# Fitting a helical minibinder to a Sporocytophaga DUF2383 protein

The site on this DUF2383 domain-containing protein from Sporocytophaga posed a problem of mixed chemistry. Its helices presented hydrophobic side chains among serines, amides and charged residues, so a binder had to cover greasy patches without leaving the neighbouring polar groups short of partners.

Target sequence: MKETFELVSGVNSLIRTLNDRFSFFKELIGMTENNAFQNISSTNCSQSKVLQKELLKYSDETAEEAGTSFSSDSKRFWIKLKDNITGTSLNTIFQEAIKVEKNTLKAYQEILGLNLPSDLKNLISGQYFLIEKNYKELTLLEQEYSDA

Starting binder, 75 residues: MEEKLKSAIEAVEKLGGVSNEVKLDVKGVLGVALQMYEAFRDEEILAKRLDLLVEDLNDDEKDAYSEAVEIVANQ

Folding the sequences together gives this model.
């Protein structure tokens, strides 16, 4: 039915969003020596991978098939970052990290608006809660660095 | 369980002969496990999620993870 197609399409969108999130924070670990940022970035990478795997049983795609799609905004950030590695301020990187988290949470909010089976709804709601906690931690860390 | 996860994170930090990159990846796994346990307090779900997290670690990271868990188990 129409709702089943929307459900699978929504799950695939979350998997792609989690791939973008993983790739973003994985690249950033290698670009900074700040321990607090490295720790939250590593946690976000690990979280993205496990959450993605939990969604795969509701998807008609493999992780490899889902893992190659970046949003156009994410592509523009990666191009800019690679061109300006030594010139990109840490504050700018924090702003883009916060944007990635907001986009992830928005994707979750959109699928939670669908008529989901209760097991999937519980899974996605729990994932949203975990991501939101890490998003709040990131914003607090960003505030600490904005004073510099 | 919460105490054991925190102790394992501390054990990873103190491992000798292990690179900072490996320590960071293993601490990421344990950090997510701790976060999930604190949020949901469900050991069965935690065990399944932890298995998924550990599956993606490379051999050096798995060795470091196993060493840290062993240290905590012997306390």
């Amino acid at each position: 039915m129409k709702e089943t197609f929307e459900l699978v399409s929504g799950v695939n969108s979350l998997i792609r969003t989690l791939n973008d999130r993983f790739s973003f924070f994985k690249e950033l670990i290698g670009m900074t020596e700040n321990n607090a940022f490295q720790n939250i970035s590593s946690t976000n990478c690990s979280q993205s991978k496990v959450l993605q795997k939990e969604l795969l049983k509701y998807s008609d795609e493999t992780a490899e098939e889902a893992g190659t799609s970046f949003s156009s905004d994410s592509k523009r950030f990666w191009i800019k970052l690679k061109d300006n590695i030594t010139g990109t301020s840490l504050n700018t990187i924090f702003q883009e990290a916060i944007k990635v988290e907001k986009n992830t949470l928005k994707a979750y909010q959109e699928i939670l608006g669908l008529n989901l089976p209760s097991d999937l709804k519980n899974l996605i709601s729990g994932q949203y809660f975990l991501i939101e906690k890490n998003y709040k931690e990131l914003t607090l860390l960003e505030q600490e660095y904005s004073d510099a | 369980m919460e105490e054991k996860l925190k102790s394992a994170i501390e054990a990873v930090e103190k491992l000798g002969g292990v690179s900072n990159e490996v320590k960071l990846d293993v601490k990421g796994v344990l950090g997510v496990a701790l976060q999930m346990y604190e949020a949901f307090r469900d050991e069965e779900i935690l065990a399944k999620r932890l298995d998924l997290l550990v599956e993606d670690l490379n051999d050096d990271e798995k060795d470091a993870y196993s060493e840290a868990v062993e240290i905590v188990a012997n306390q």

All structures and binding effects here were predicted by models, and none should be taken as an experimental finding.

The binder faced the site with its second helix, including positions 24 to 40, and its third, including positions 45 to 56. Edits always refer to the binder. Each candidate was built on and compared with the parent sequence, meaning the best design up to that point.

## G28R/Q35E

Predicted binding, given G28R/Q35E, dropped sharply, and no reliable complex emerged. On helix 2, G28 had grazed target S42, T43 and S46, while Q35 had hydrogen-bonded to target Q47 and N134 and rested against L130. Arginine may have been too large for the glycine's space, though the glutamate could also have contributed.

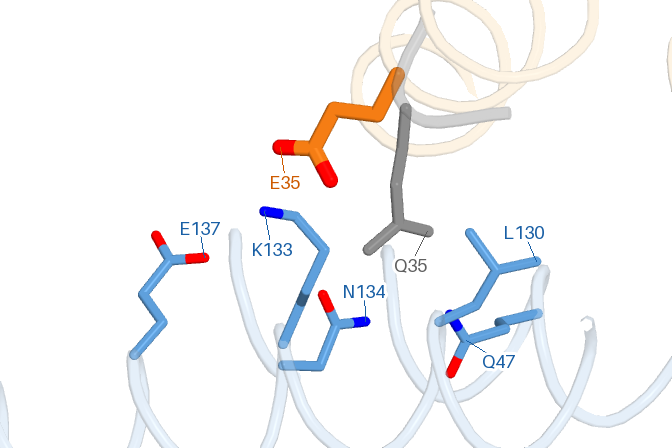
Q35E laid onto the parent's pose near target Q47, L130, K133, N134 and E137, with the old side chain gray, the new one orange and target residues blue. In every panel, a dashed line is a polar contact in that particular model; the description keeps to bonds found in a majority of the models.

## L52I/L53Y

The L52I/L53Y variant was predicted to perform far worse than the parent sequence. On helix 3, L52 had lain against target V50 and K53, with a backbone hydrogen bond to the latter, and L53 against target S46 and V50. The variant could not be placed with confidence. A branch near the backbone or a bulky ring may have spoiled the fit around that valine.

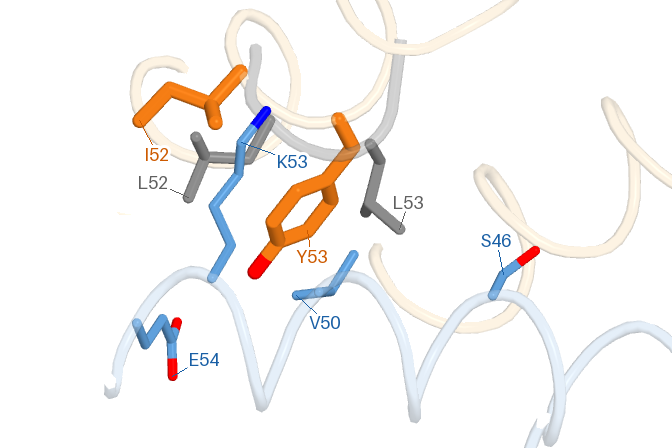
L52I and L53Y with target S46, V50, K53 and E54.

## D25P/V32I

With D25P/V32I applied, modelled binding went down steeply, leaving no dependable pose. D25 had formed a salt bridge with target K26, and V32 had nestled against target T43, S46 and Q47. Proline removed both the charge and a backbone NH, while isoleucine added bulk in a potentially tight spot. Either could explain the loss.

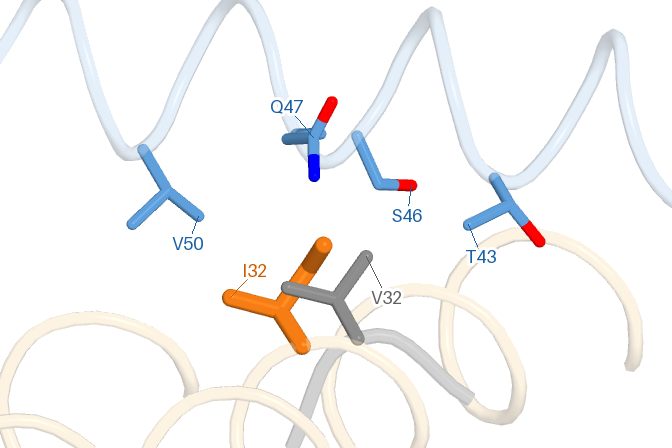
V32I with target T43, S46, Q47 and V50.

## L24T/V32F

Computed binding fell heavily with L24T/V32F, and the binder's placement became uncertain. L24 had covered target I29, Q38, N39 and S42, with a backbone hydrogen bond to S42. Threonine offered less hydrophobic surface there, and phenylalanine demanded much more room than V32. Both enlargements at 32 had now fared badly, suggesting limited space, although neither was tested alone.

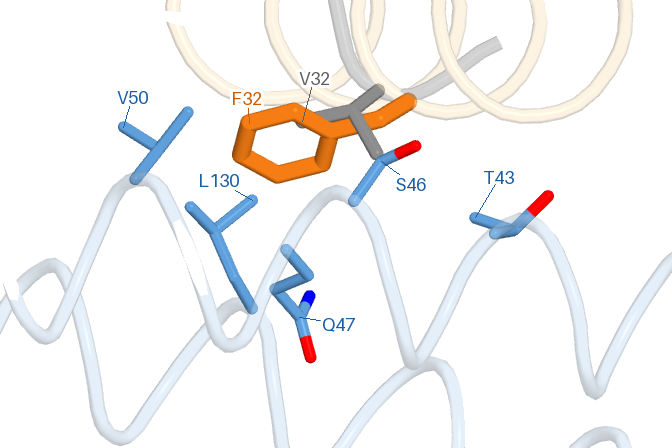
V32F with target T43, S46, Q47, V50 and L130.

## L52Y/D56E

The L52Y/D56E variant came out on par with the parent sequence in the predictions, and was not kept. Tyrosine preserved the leucine's packing on target V50 and K53. E56 did not retain the aspartate's salt bridge to target K53, and binder E55 lost its own, while binder M36 reached target V50. Those bridges were apparently dispensable here, or the new packing offset them.

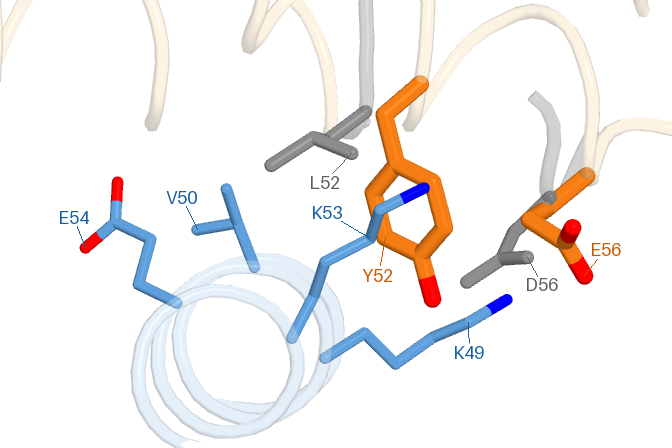
L52Y and D56E with target K49, V50, K53 and E54.

## L24F/K27R

Applying L24F/K27R lowered expected binding. F24 still touched target I29 and S42, but traded Q38 and N39 for S41 and C45 and lost the backbone hydrogen bond. R27 hydrogen-bonded to target N39, which the lysine had only brushed, while binder F40 came away from target G126. The ring probably seated this end of helix 2 less well.

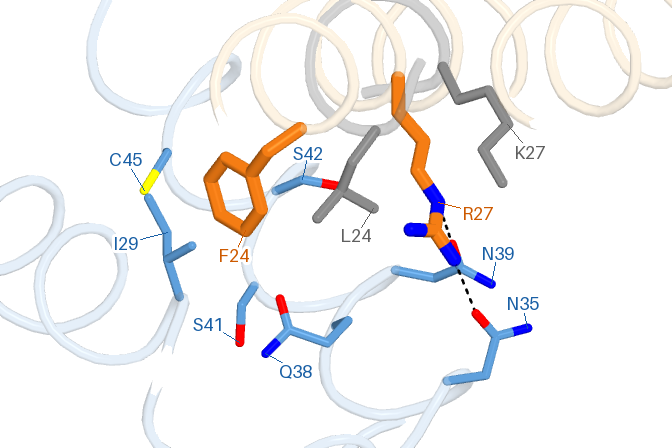
L24F and K27R with target I29, Q38, N39, S41, S42 and C45.

## L24F/K27E

Predicted binding also dropped with L24F/K27E. The binder shifted, putting F24 against target C45 and S46 and leaving E27 without a steady partner. Binder V32 moved from target T43 and S46 to V50, and F40 again left target G126. New contacts, including a bridge from binder D25 to target K49, did not compensate. Losses with either charge at 27 pointed toward the shared phenylalanine.

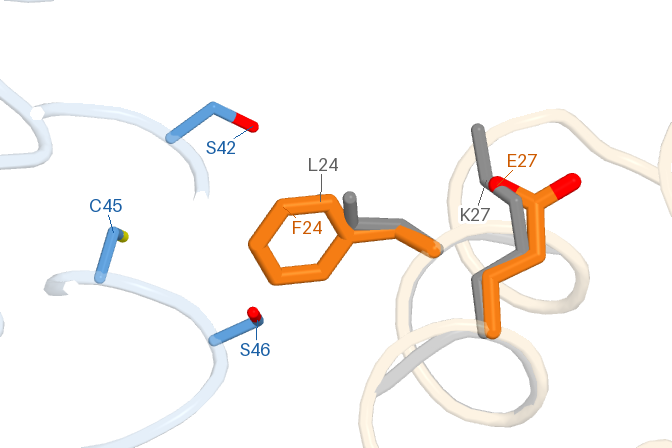
L24F and K27E near target S42, C45 and S46, with the old binder laid onto the new pose.

## G28L/L52Y

The G28L/L52Y variant was modelled as much weaker than the parent sequence, with no trustworthy binding geometry. Since Y52 had been tolerated alongside D56E, leucine at 28 was the likelier cause. As with arginine, a large side chain may have held helix 2 away from target S42, T43 and S46, where glycine allowed a close approach.

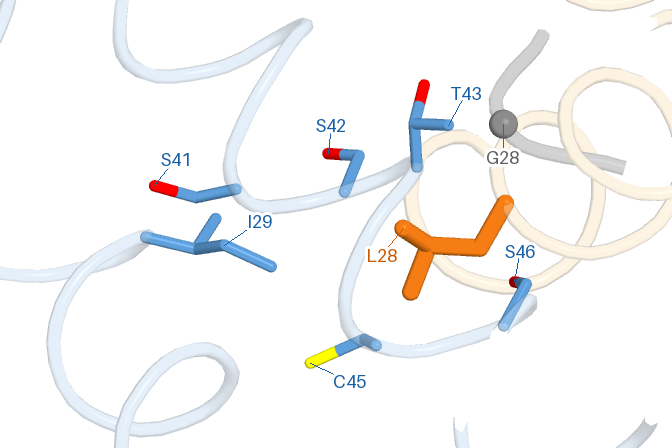
G28L with target S42, T43, S46 and their neighbours.

## K27E/D56Q

Once K27E/D56Q was applied, computed binding went far down and no convincing pose remained. The edits reversed a charge near target N39 and neutralized a partner of target K53. Yet E27 had allowed a pose before, and D56E had given up the same bridge without a net penalty, so the earlier contacts did not explain a loss this large.

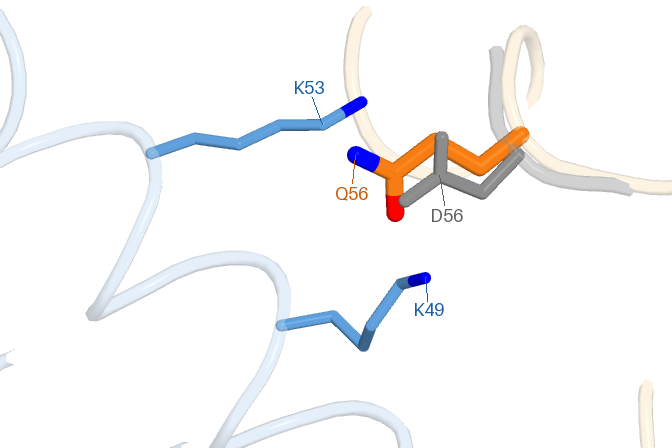
D56Q laid onto the parent's pose near target K49 and K53.

## R49Q/L53N

Modelled binding declined with R49Q/L53N. R49 had packed against target V50 and paired with E54, whereas glutamine only skimmed the valine. N53 exchanged the leucine's packing for a hydrogen bond to target K53. Binder L52 also lost its packing and E55 its salt bridge. Despite gains on helix 2, the polar replacements seemed to loosen helix 3 from the patch around target V50.

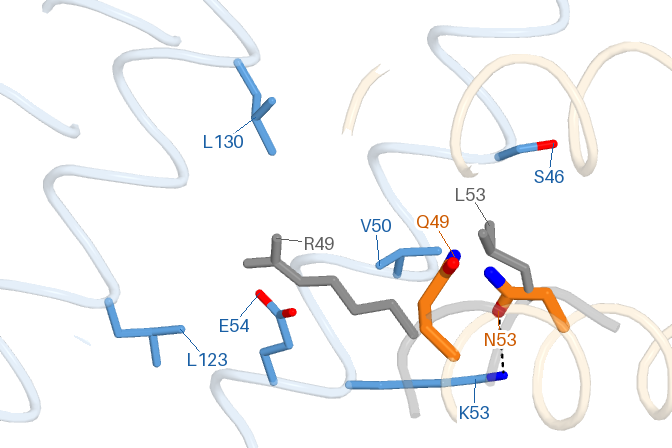
R49Q and L53N with target S46, V50, K53, E54, L123 and L130.

## Q35D/D63A

The Q35D/D63A variant was predicted to perform better than the parent sequence. D35 gave up the glutamine's contacts with target Q47, N134 and L130 and formed a salt bridge with K133, despite lying near the similarly charged E137. Binder E38 also paired with target K133, and binder K27 hydrogen-bonded to target N39.

Position 63, on helix 4, made no lasting target contact before or after. Acids gathering around the lysine offered a plausible explanation, but an indirect benefit from alanine could not be excluded. Both edits were carried forward.

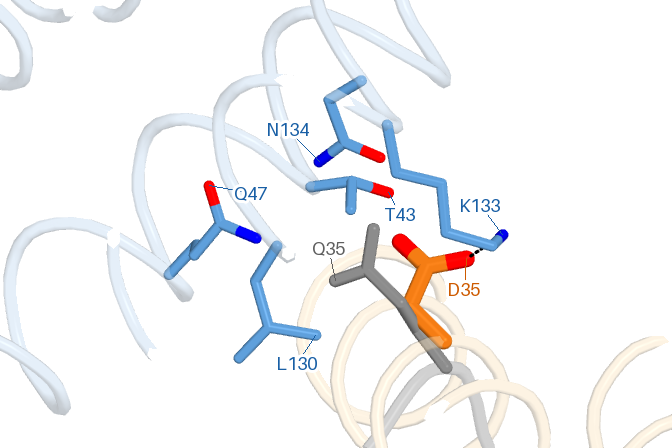
Q35D with target T43, Q47, L130, K133 and N134.

## V32T/M36L

Adding V32T/M36L sent expected binding down sharply. T32 stayed against target Q47 and made hydrogen bonds to the backbone of T43 and Q47, in place of the valine's broader packing. L36 touched target L130, as methionine had. These contacts did not account for the drop, although branched leucine may have fitted less easily than flexible methionine.

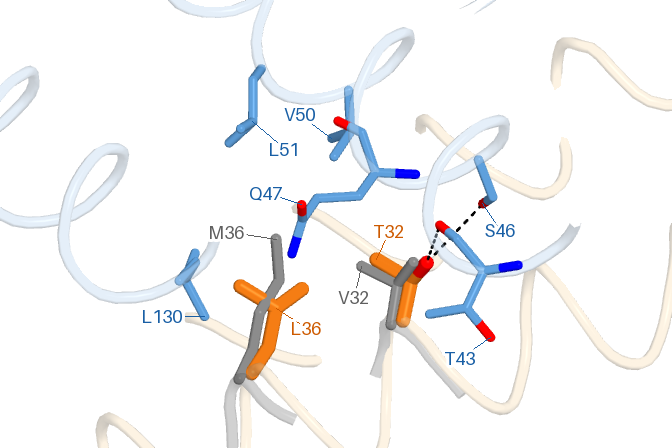
V32T and M36L with target T43, S46, Q47, V50, L51 and L130.

## V32T/I45Y

Predicted binding rose with V32T/I45Y. Threonine, close to valine in size but carrying a hydroxyl, again bonded to the target backbone at T43 and Q47. Y45 lightly touched target E54 and L130, where isoleucine had made no steady contact. Binder V29 gained a backbone hydrogen bond with target S46, and M36 added packing on target V50.

Both edits entered the parent sequence, with neither isolated as the cause. The result cast suspicion on M36L in the previous candidate, unless tyrosine was making up for a cost of threonine.

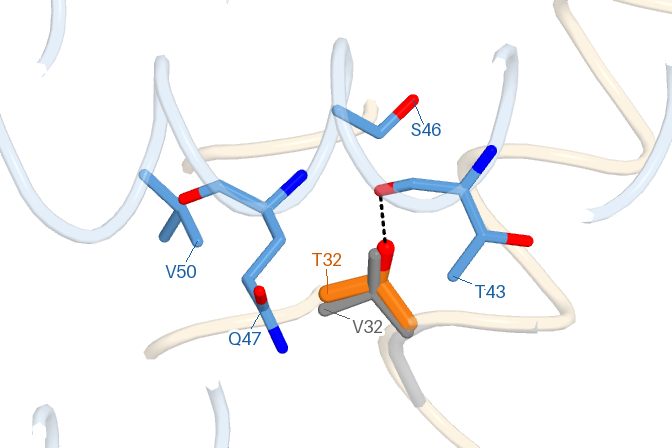
V32T with target T43, S46, Q47 and V50.

## R49E/L52S

The R49E/L52S variant roughly matched the parent sequence in computed binding and was not adopted. E49 kept the packing on target V50 and E54 but replaced a salt bridge with like charges in close proximity. S52 swapped packing for a hydrogen bond to target K53, and binder Y45 settled against target E54. The bridge from 49 therefore appeared nonessential in this setting.

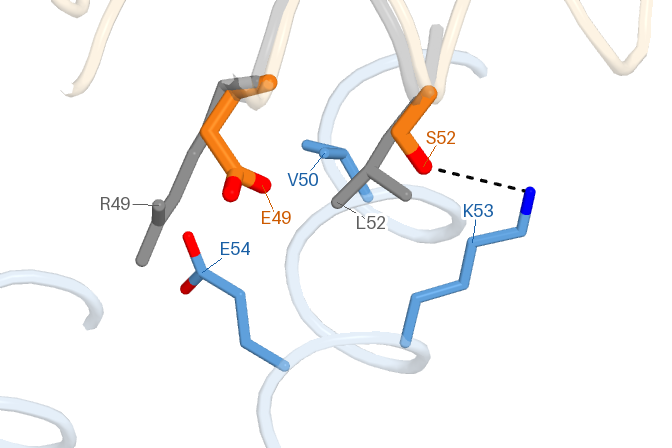
R49E and L52S with target V50, K53 and E54.

## R49M/L53F

With R49M/L53F in place, modelled binding went down a long way. M49 retained packing on target V50 and E54 without the salt bridge, and F53 still lay against target S46 and V50. Binder L52, however, lost contact with target V50 and K53. Because the previous candidate had tolerated similar losses, a poorly fitting ring at 53 was the stronger suspect, consistent with the earlier tyrosine there.

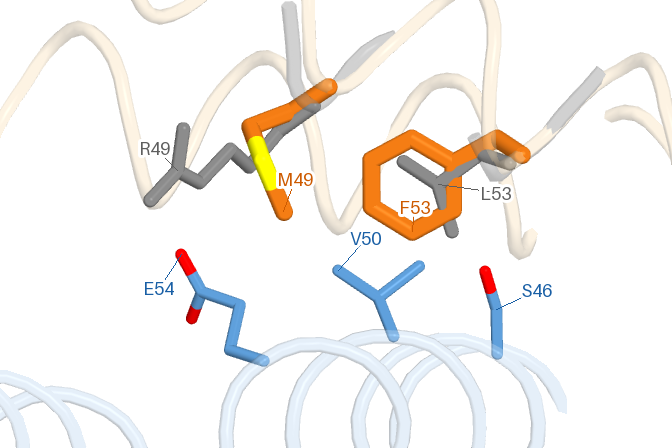
R49M and L53F with target S46, V50 and E54.

## V29L/D56N

Expected binding fell steeply given V29L/D56N. L29 lost the backbone hydrogen bond to target S46 and merely grazed V50. N56 replaced the salt bridge to target K53 with packing and a bond to its backbone. The binder shifted, L24 lost its hold on target Q38 and S42, and binder D25 switched from target K26 to K49. Either edit might have unseated it.

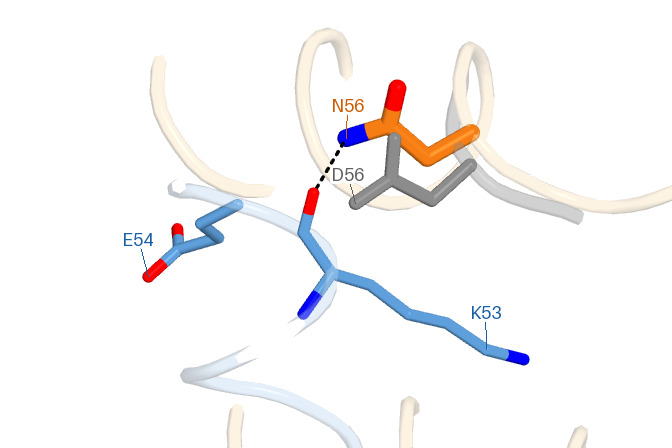
D56N near target K53 and E54, with the old binder laid onto the new pose.

## K27R/E38A

In the predictions, K27R/E38A performed about as well as the parent sequence, which was retained. Arginine kept the hydrogen bond to target N39 and added some packing there. Alanine gave up the salt bridge to target K133. Binder D35 may have been partner enough for that lysine, or the two edits may have cancelled out.

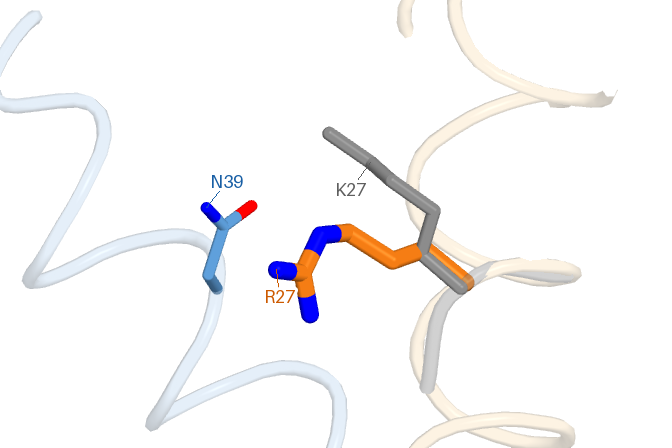
K27R with target N39.

## M36Q/A39S

When M36Q/A39S was applied, predicted binding went down markedly. Methionine had spanned target V50 and L130, but glutamine only brushed L130. S39 stayed against target F129, as alanine had, and binder R49 lost its packing on target E54. Both edits put polar groups against hydrophobic surface, which probably cost hydration without supplying good partners.

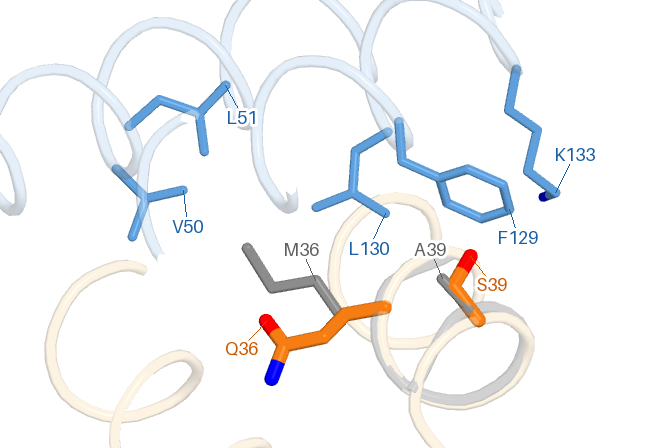
M36Q and A39S with target V50, L51, F129, L130 and K133.

## The resulting design

The best design overall carried V32T/Q35D/I45Y/D63A. It had a confidently modelled interface and was predicted to bind far better than the starting binder.

Final sequence: MEEKLKSAIEAVEKLGGVSNEVKLDVKGVLGTALDMYEAFRDEEYLAKRLDLLVEDLNDDEKAAYSEAVEIVANQ

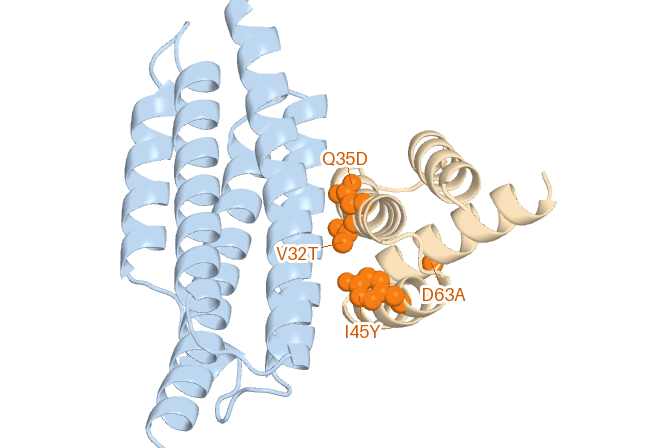
The whole final complex, with the target pale blue, the binder pale orange and side chains that differ from the start as orange spheres.

## What this target wants from a binder

The predictions favored a close fit of helix 2 along target S42 to Q47, with glycine at binder position 28 and a compact residue at 32, threonine in the best design. They also favored hydrophobic cover: binder M36 across target V50 and L130, L53 on target S46 and V50, and L24 near target Q38 and N39. Binder A39 and F40 covered target F129, G126 and L130, though F40 was never varied.

Around this core, the favored design placed D35 beside target K133, D25 beside target K26 and a basic residue at 27 beside target N39. Y45 and A63 accompanied the predicted gains without being tested separately. Positions 38, 49 and 52 accepted some substitutions. Position 56 tolerated glutamate, while both neutral amides appeared in much weaker predicted binders.

Since every edit came in a pair, the warnings remain inferences. The predictions argued against bulk at 28 or 32, aromatic rings at 24 or 53, polar replacements for the leucines at those two positions, and replacing the methionine at 36.